# Tuning a minibinder against a DNA polymerase family protein

A tyrosine sits on one of the target's helices, about a turn from a pair of alanines, so a broad aromatic ring lies beside some of the smallest side chains a protein has. The target is a DNA-directed DNA polymerase family A palm domain-containing protein from Pseudomonadota, and its partner here is a 64-residue helical minibinder.

Target sequence: MLADIHTDDLAAAVRYALETTRATTVCPFHDDVIVRIGDDAAESHAFERAKRIVKSDGTKWDKEALRGELSRQLGAAADGRCPKCDPKASRP

Starting design: SPEEERELFEKAVEIYKENGIDVSVEEVEEIAKENGIKPSSDPKEFKFMLTLILSLLKEKRAAQ

Co-folded model of the target and the binder:
């Protein structure tokens, strides 16, 4: 039954949308680093994609909750490139 | 791998058919390619993929 294929994990849904639109990417050498690419079109596509993902009861996520979580994850991501791949750029 | 990705899409098609959605693996693969969707064996990501592809499939069929 399709009800079994939904989840109520907003953070996971937003991460999936950002990753599959390539608004963010996981560093190929450091899988604990998420990089914000900086593609504004991809970020807009991520929001549209996240809106298509539904909760377990068949309803869509709240748009304000999606925007808030999307902003949080984009802000937490490494800006433009992985700091572990360029140690000189990440030095304090 | 291409073989692992096809197996995941075949699993998706089985789930869609069990739920009354008549779709081929080729249709699912085409939608995924058109939208940059790479399948994952992670259970949460797989569920997100199923929901997303279904939404895109319905939209595509409604436009015909």
């Amino acid at each position: 039954m399709l009800a079994d294929i939904h989840t109520d994990d907003l953070a996971a849904a937003v991460r999936y949308a950002l990753e599959t639109t390539r608004a963010t990417t996981v560093c190929p050498f450091h899988d604990d680093v998420i990089v914000r690419i900086g593609d504004d079109a991809a970020e807009s596509h991520a929001f549209e994609r996240a809106k298509r993902i539904v909760k377990s009861d068949g309803t869509k996520w709240d748009k304000e909750a999606l925007r808030g979580e999307l902003s949080r994850q984009l802000g937490a991501a490494a800006d433009g490139r992985c700091p572990k791949c360029d140690p000189k750029a990440s030095r304090p | 791998s291409p073989e692992e990705e096809r197996e995941l899409f075949e699993k998706a098609v089985e789930i869609y058919k069990e739920n009354g959605i008549d779709v081929s693996v080729e249709e699912v693969e085409e939608i995924a390619k058109e939208n940059g969707i790479k399948p994952s064996s992670d259970p949460k990501e797989f569920k997100f993929m199923l929901t997303l592809i279904l939404s895109l499939l319905k939209e595509k069929r409604a436009a015909q």

All structures and outcomes here are computed rather than measured, with each change judged by its predicted interface.

The binder starts out making most of its contacts through helix 3. Its Phe48 rests against that tyrosine, the target's Tyr16, while its Lys44 and Glu59 form salt bridges with the target's Asp9 and Arg52. Each mutant is built on the current lead, the best design so far, and compared with it.

## Thr51Glu/Leu52Lys

This mutant puts charges on helix 3, where Thr51 touches the target's Ile53 and Leu52 lies against the target's Arg49 and Arg52. It scores far below the starting design, and the prediction cannot place it reliably. A glutamate beside a hydrophobic isoleucine and a lysine beside two arginines are both plausible causes.

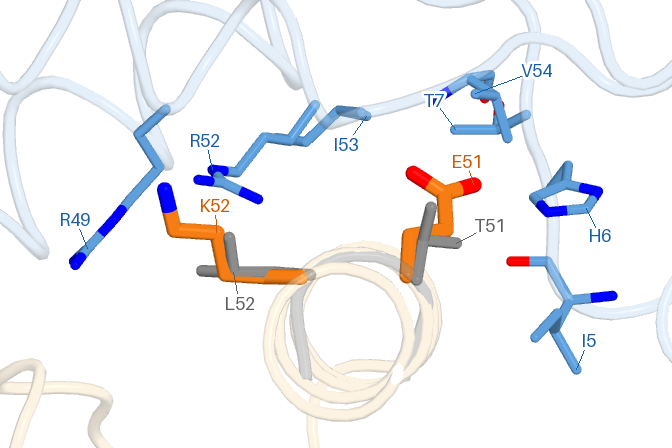
Thr51Glu/Leu52Lys laid onto the earlier design's pose near the target's Arg49, Arg52 and Ile53, with old side chains gray, new ones orange and target residues blue. Here and below, any dashes link polar atoms that lie close in one sampled model; the discussion ignores those that don't recur across predictions.

## Glu45Asn

The binder's Glu45, here changed to a neutral asparagine, leans on the target's Tyr16 and sits close to its negatively charged Glu19. The modelled interaction gets much stronger, and this mutant becomes the current lead.

Asn45 keeps the tyrosine contact, and farther along the helix Ser55 gains a hydrogen bond to the backbone of the target's Arg52. Relief of charge repulsion may help in this setting, though the shifts elsewhere could matter as much.

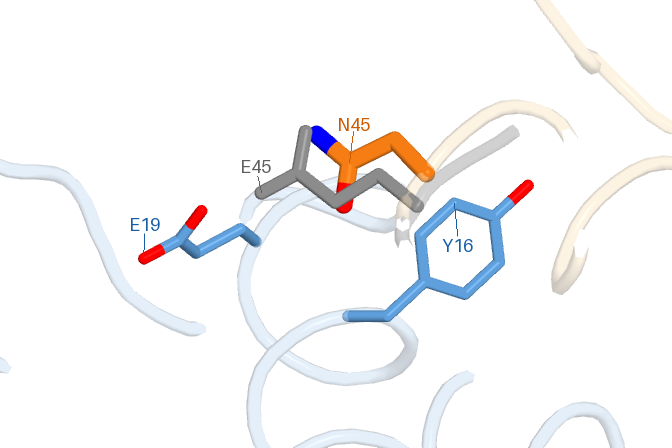
Glu45Asn beside the target's Tyr16 and Glu19.

## Asn45Asp/Phe48Tyr

Asn45, on the target's Tyr16, becomes aspartate. Phe48, nestled among the target's Thr7, Ala12, Ala13, Tyr16 and Ile53, gains a hydroxyl. The pair is predicted to bind much worse.

Both positions keep their partners, but Lys44 loses its salt bridge to the target's Asp9. The restored negative charge could be responsible, as could a hydroxyl crowding a mostly nonpolar patch.

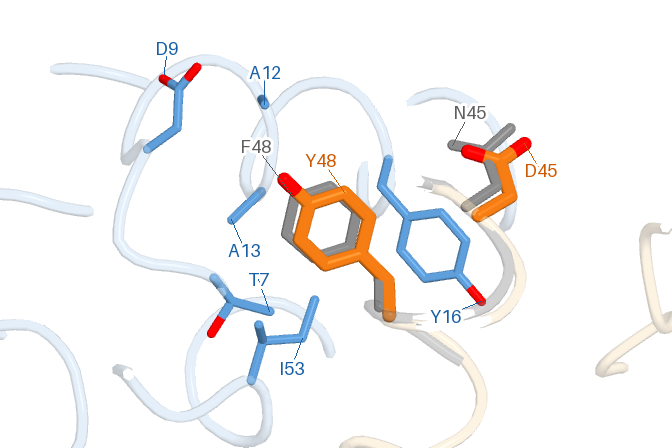
Asn45Asp/Phe48Tyr with the target's Asp9, Ala12, Ala13, Tyr16 and Ile53.

## Gly36Trp

Gly36, in a binder loop that only grazes the target's Thr20 and Arg49, becomes tryptophan. This mutant comes out far behind in the prediction. The large ring makes no more contact than glycine does, and the small shifts along helix 3 don't explain the drop.

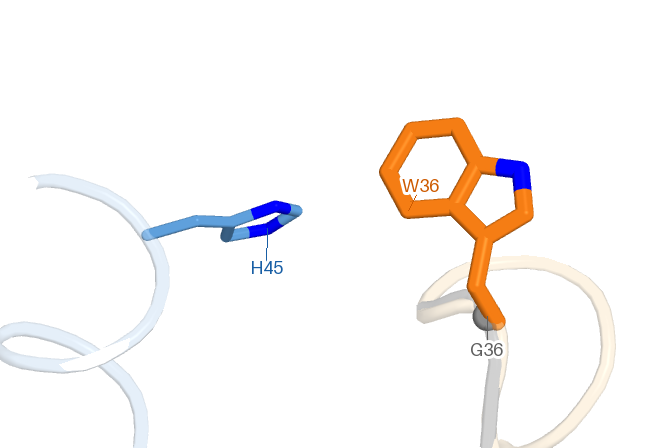
Gly36Trp near the target's His45.

## Lys47Arg

The binder's Lys47 lies against the target's Ile5, and changing it to arginine preserves its charge. The change is predicted to weaken binding sharply. Arg47 touches the target's Ala3 instead, suggesting that lysine's fit against the isoleucine matters beyond its charge.

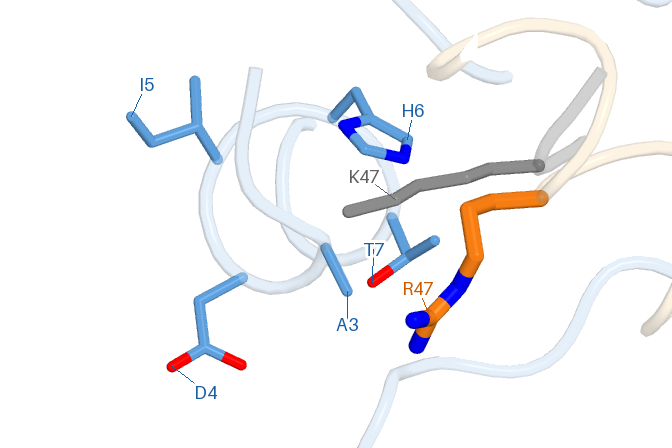
Lys47Arg along the target's Ala3 to Thr7.

## Lys44Met

Methionine replaces Lys44, the binder's salt bridge partner for the target's Asp9. The mutant scores far below the current lead. Met44 merely brushes the target's Ala12, so the likely cost is a charge pair given up for almost no packing.

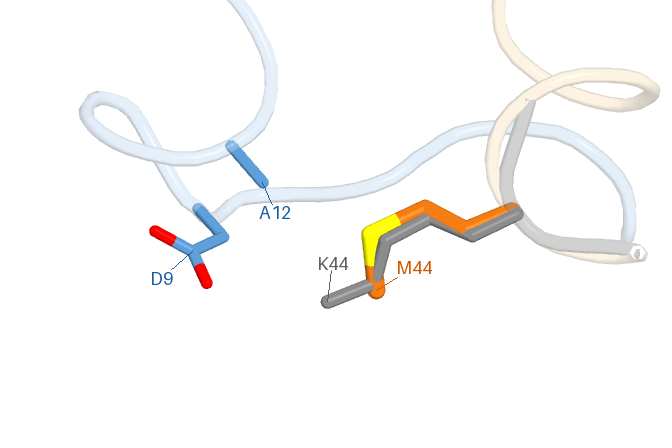
Lys44Met with the target's Asp9 and Ala12.

## Leu56Phe

Leu56, which rests on the target's Arg52 late in helix 3, becomes phenylalanine. The modelled interaction gets much weaker.

The ring still meets Arg52, but the binder's Glu59 stops packing there, and Ser55 moves its hydrogen bond from the arginine's backbone to its side chain. The extra bulk may disturb how these neighbours hold the arginine.

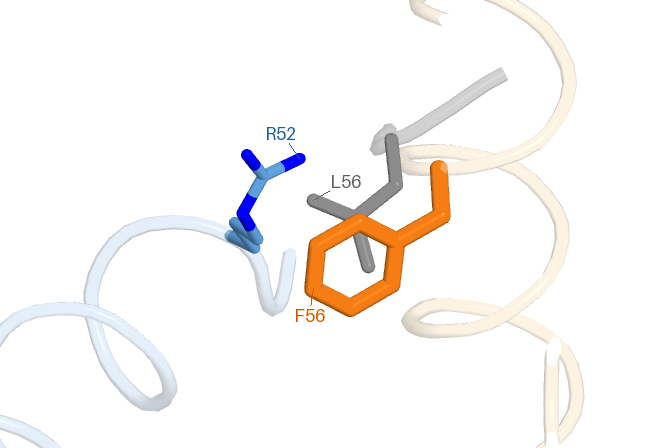
Leu56Phe against the target's Arg52.

## Ile15Leu/Leu56Tyr

Here Ile15 in helix 1, in faint contact with the target's Ile5, becomes leucine, while Leu56 on the target's Arg52 becomes tyrosine. Binding is predicted to be far worse.

Leu15 has no consistent target contact, and Tyr56 brings the same rearrangement around Arg52 as phenylalanine. That fits the idea that rings suit position 56 poorly, although the helix 1 change may contribute.

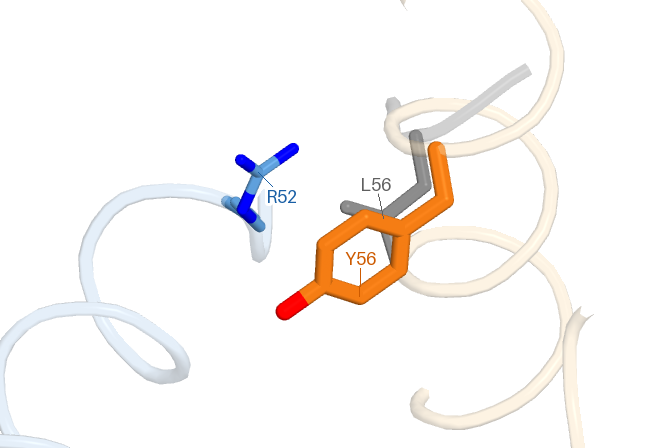
Leu56Tyr beside the target's Arg52.

## Gly36Pro/Ile37Tyr

Two binder loop residues change together: Gly36, which skims the target's Thr20 and Arg49, and Ile37, which just reaches its Tyr16 and Arg49. The mutant falls far behind in the prediction, with no dependable bound arrangement. A rigid proline or a bulky tyrosine could reshape the loop, but there are no contacts to confirm it.

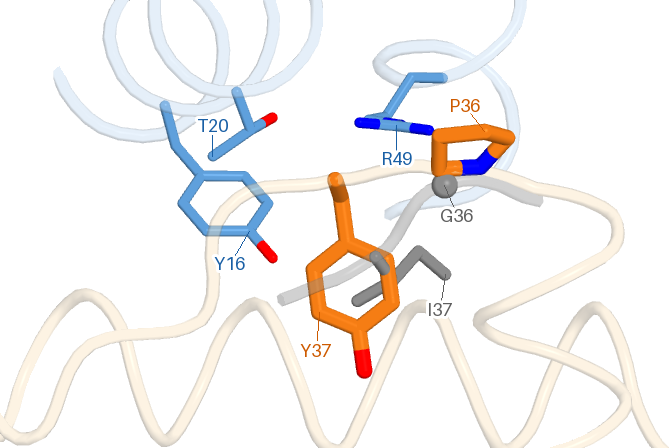
Gly36Pro/Ile37Tyr with the target's Tyr16, Thr20 and Arg49.

## Gly36Met/Phe48Tyr

Methionine takes the place of Gly36 at the interface's edge, and tyrosine replaces Phe48 between the target's Tyr16 and Ile53. This pair scores far below the current lead, and its position on the target is uncertain. Each site has already figured in a large predicted loss, so either change could be responsible.

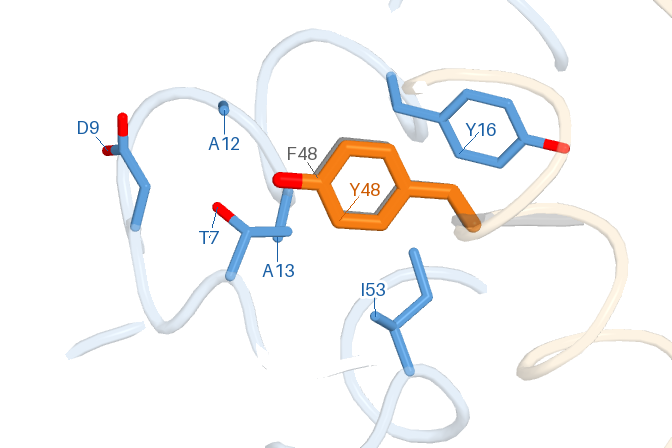
Phe48Tyr among the target's Thr7, Ala12, Ala13, Tyr16 and Ile53.

## Leu50Trp

The binder's Leu50, in contact with the target's Ile5, grows into a tryptophan. Predicted binding weakens greatly, and no convincing complex emerges. Both side chains are hydrophobic, so size or shape is the likely problem.

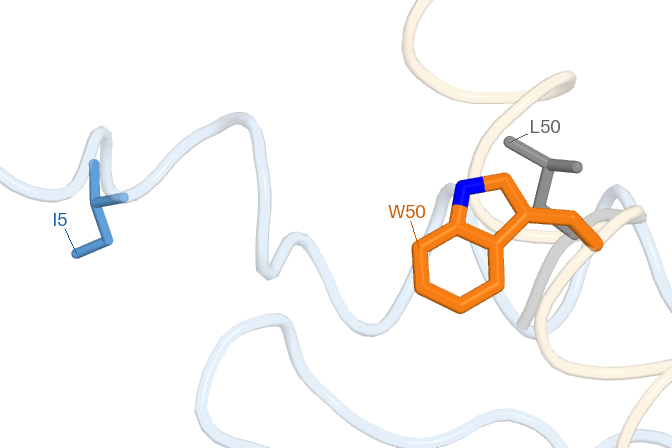
Leu50Trp next to the target's Ile5.

## Phe48Ile/Ser55Arg

Isoleucine replaces Phe48 on the target's nonpolar patch, and arginine replaces Ser55, which touches the target's Arg52 and bonds to its backbone. The mutant is predicted to bind far worse and cannot be placed with confidence. Arg55 would bring positive charges together, while isoleucine, branched close to the backbone, may fit the patch poorly.

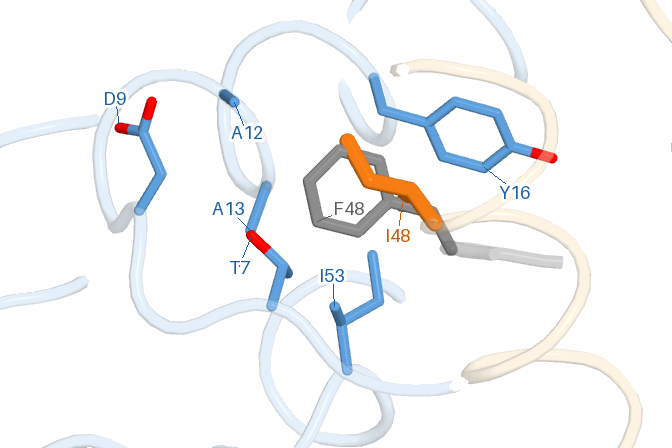
Phe48Ile with the target's Ala12, Ala13, Tyr16 and Ile53.

## Ile37Tyr/Leu50Ile

Ile37, lightly touching the target's Tyr16 and Arg49, becomes tyrosine, and Leu50, on the target's Ile5, becomes isoleucine. The modelled interaction gets far weaker, with no reliable contacts to interpret. Both mutants carrying Tyr37 end this way, but neither tests it alone.

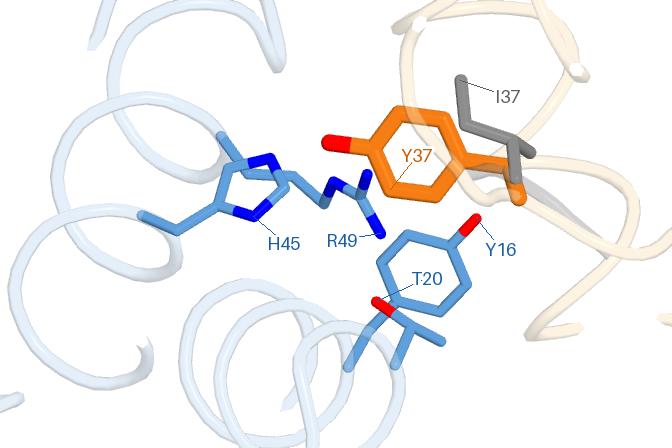
Ile37Tyr laid onto the earlier design's pose, near the target's Tyr16, Thr20, His45 and Arg49.

## Phe48Leu/Thr51Ser

Two binder side chains shrink: Phe48 on the nonpolar patch, and Thr51, which in the current lead touches the target's His6 and Val54. The mutant comes out ahead in the prediction and takes over as the current lead, keeping Asn45.

Leu48 gives up the target's Thr7 but holds Ala12, Ala13, Tyr16 and Ile53. Ser51 touches Ile53 and forms hydrogen bonds with His6 and the backbone of Val54. The binder's own Tyr16 and Asn19 now reach the target's Ile5, and Lys47 bonds to the backbone of the target's Ala3. Smaller side chains may let the binder settle closer, though neither change can take the credit alone.

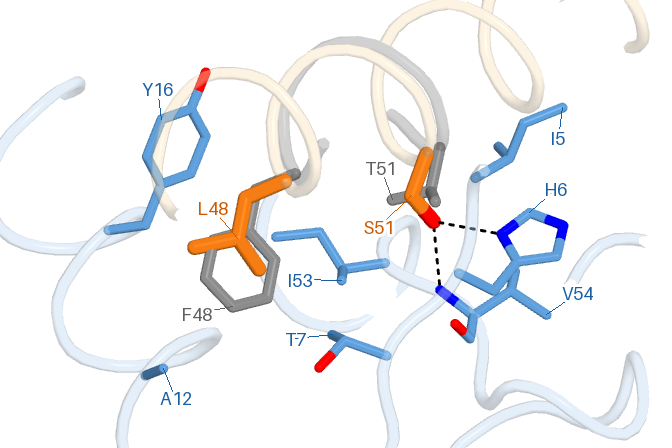
Phe48Leu/Thr51Ser with the target's His6, Ala12, Tyr16, Ile53 and Val54.

## Asn45Glu

Asn45, resting on the target's Tyr16, returns to glutamate. The mutant scores about level with the current lead, which stays in place. Glu45 makes the same tyrosine contact. Asparagine's earlier advantage therefore seems to depend on the rest of the interface, and charge repulsion cannot be the whole story.

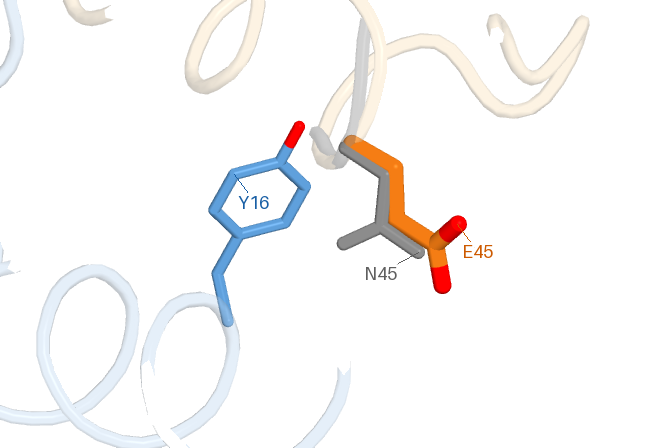
Asn45Glu against the target's Tyr16.

## Leu48Met

Leu48, touching the target's Ala12, Ala13, Tyr16 and Ile53, becomes methionine. Predicted binding is essentially unchanged, so leucine stays. Met48 keeps those contacts and adds the target's Thr7, suggesting that the patch accepts either nonpolar chain and that the extra reach adds little.

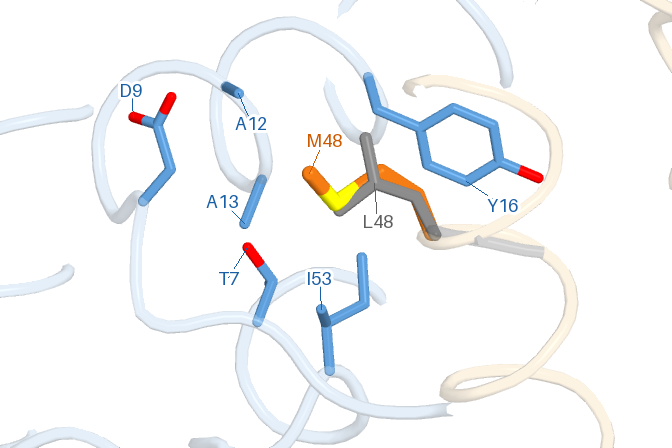
Leu48Met among the target's Thr7, Ala12, Ala13, Tyr16 and Ile53.

## Glu7Lys/Ser51Thr

The binder's Glu7, which has no lasting target contact, reverses its charge. Ser51, bonded to the target's His6 and Val54, goes back to threonine. Together they are predicted to weaken binding greatly.

Lys7 also stays clear of the target. Thr51 keeps the His6 bond, but its backbone partner switches from Val54 to the target's Ile5. The added methyl group may shift the fit, although an indirect effect of Lys7 cannot be excluded.

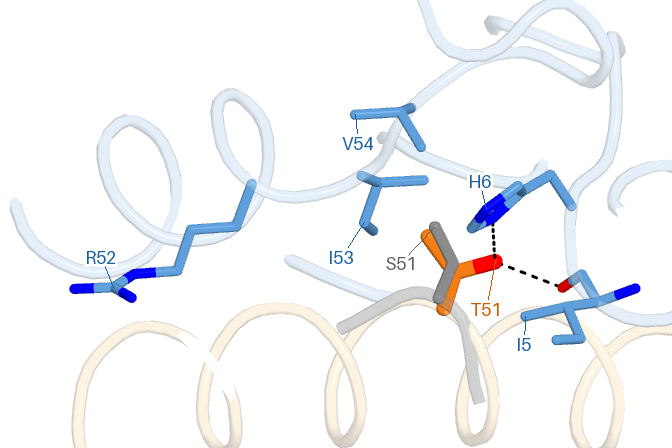
Ser51Thr with the target's Ile5, His6, Ile53 and Val54.

## Lys44Asn/Leu48Gln

Amide side chains replace Lys44, paired with the target's Asp9, and Leu48 on the nonpolar patch. The result scores far below the current lead. Asn44 finds no steady partner, and both Gln48 and Ser51 lose the target's Ile53. The missing salt bridge echoes Lys44Met, and a polar group on the patch probably adds to the cost.

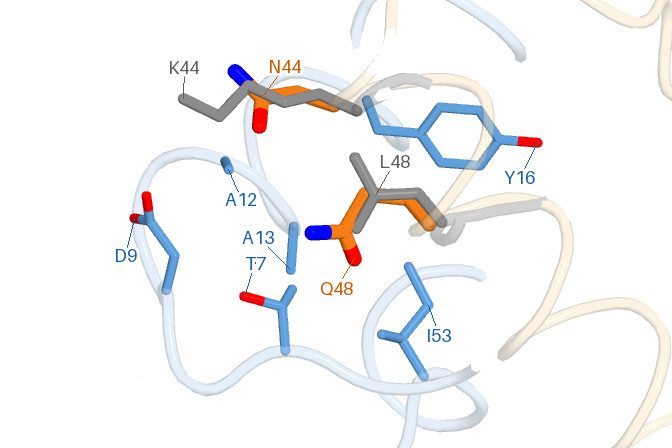
Lys44Asn/Leu48Gln with the target's Asp9, Ala12, Tyr16 and Ile53.

## Gly36Ala/Leu54Asn

Gly36, at the fringe of the target's Thr20 and Arg49, becomes alanine, and Leu54, on the target's Ile5, becomes asparagine. The modelled interaction stays about as strong, and the current lead is kept. Both new residues retain the old contacts. These sites appear to tolerate the changes, unless two opposing effects cancel.

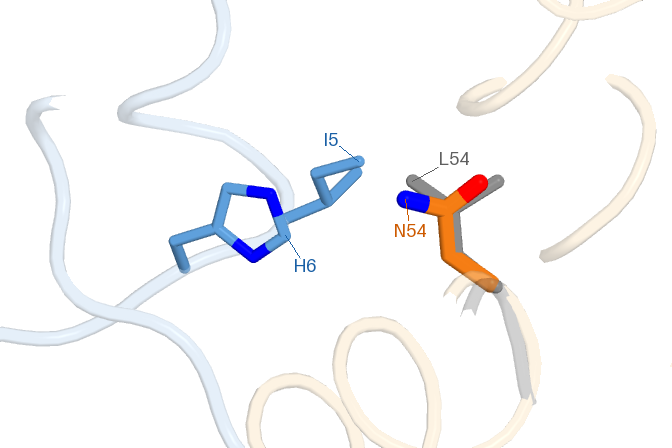
Leu54Asn beside the target's Ile5 and His6.

## The design with Glu45Asn/Phe48Leu/Thr51Ser

The best design carries Glu45Asn/Phe48Leu/Thr51Ser, all on helix 3. It is predicted to bind far better than the starting design, with a confidently modelled interface.

Final design: SPEEERELFEKAVEIYKENGIDVSVEEVEEIAKENGIKPSSDPKNFKLMLSLILSLLKEKRAAQ

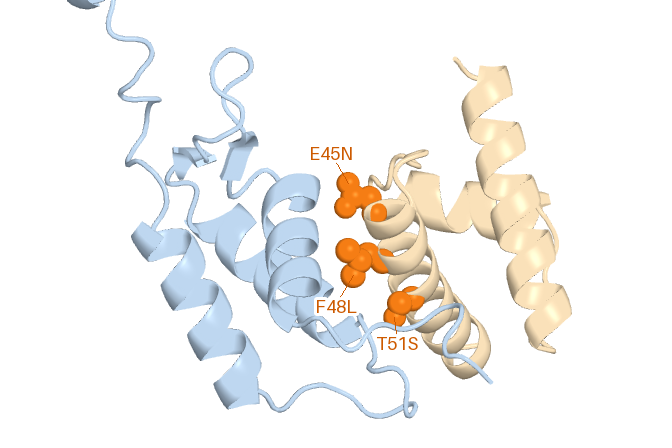
The whole final complex, with the target pale blue, the binder pale orange and the Glu45Asn/Phe48Leu/Thr51Ser side chains as orange spheres.

## What this target wants from a binder

The predictions favor a helix with a medium-sized nonpolar side chain at position 48, leucine or methionine, against the target's Ala12, Ala13, Tyr16 and Ile53. With it they favor a small serine at 51, bonding to the target's His6 and the backbone of Val54. The binder's Lys44 supplies the positive charge for the target's Asp9, while Lys47 and Leu50 fit against the target's Ile5. Farther along, the binder's Leu52, Ser55, Leu56 and Glu59 hold the target's Arg52 through packing, a backbone hydrogen bond and a salt bridge.

Asparagine is the safer choice at binder position 45, though glutamate does about as well once Leu48 and Ser51 are present. The predictions disfavor large rings at 36, 50 and 56, arginine at 47, and loss of the charge at 44. Less certainly, because these appear only in paired changes, they also disfavor polar groups at 48 and positive charges facing the target's arginines.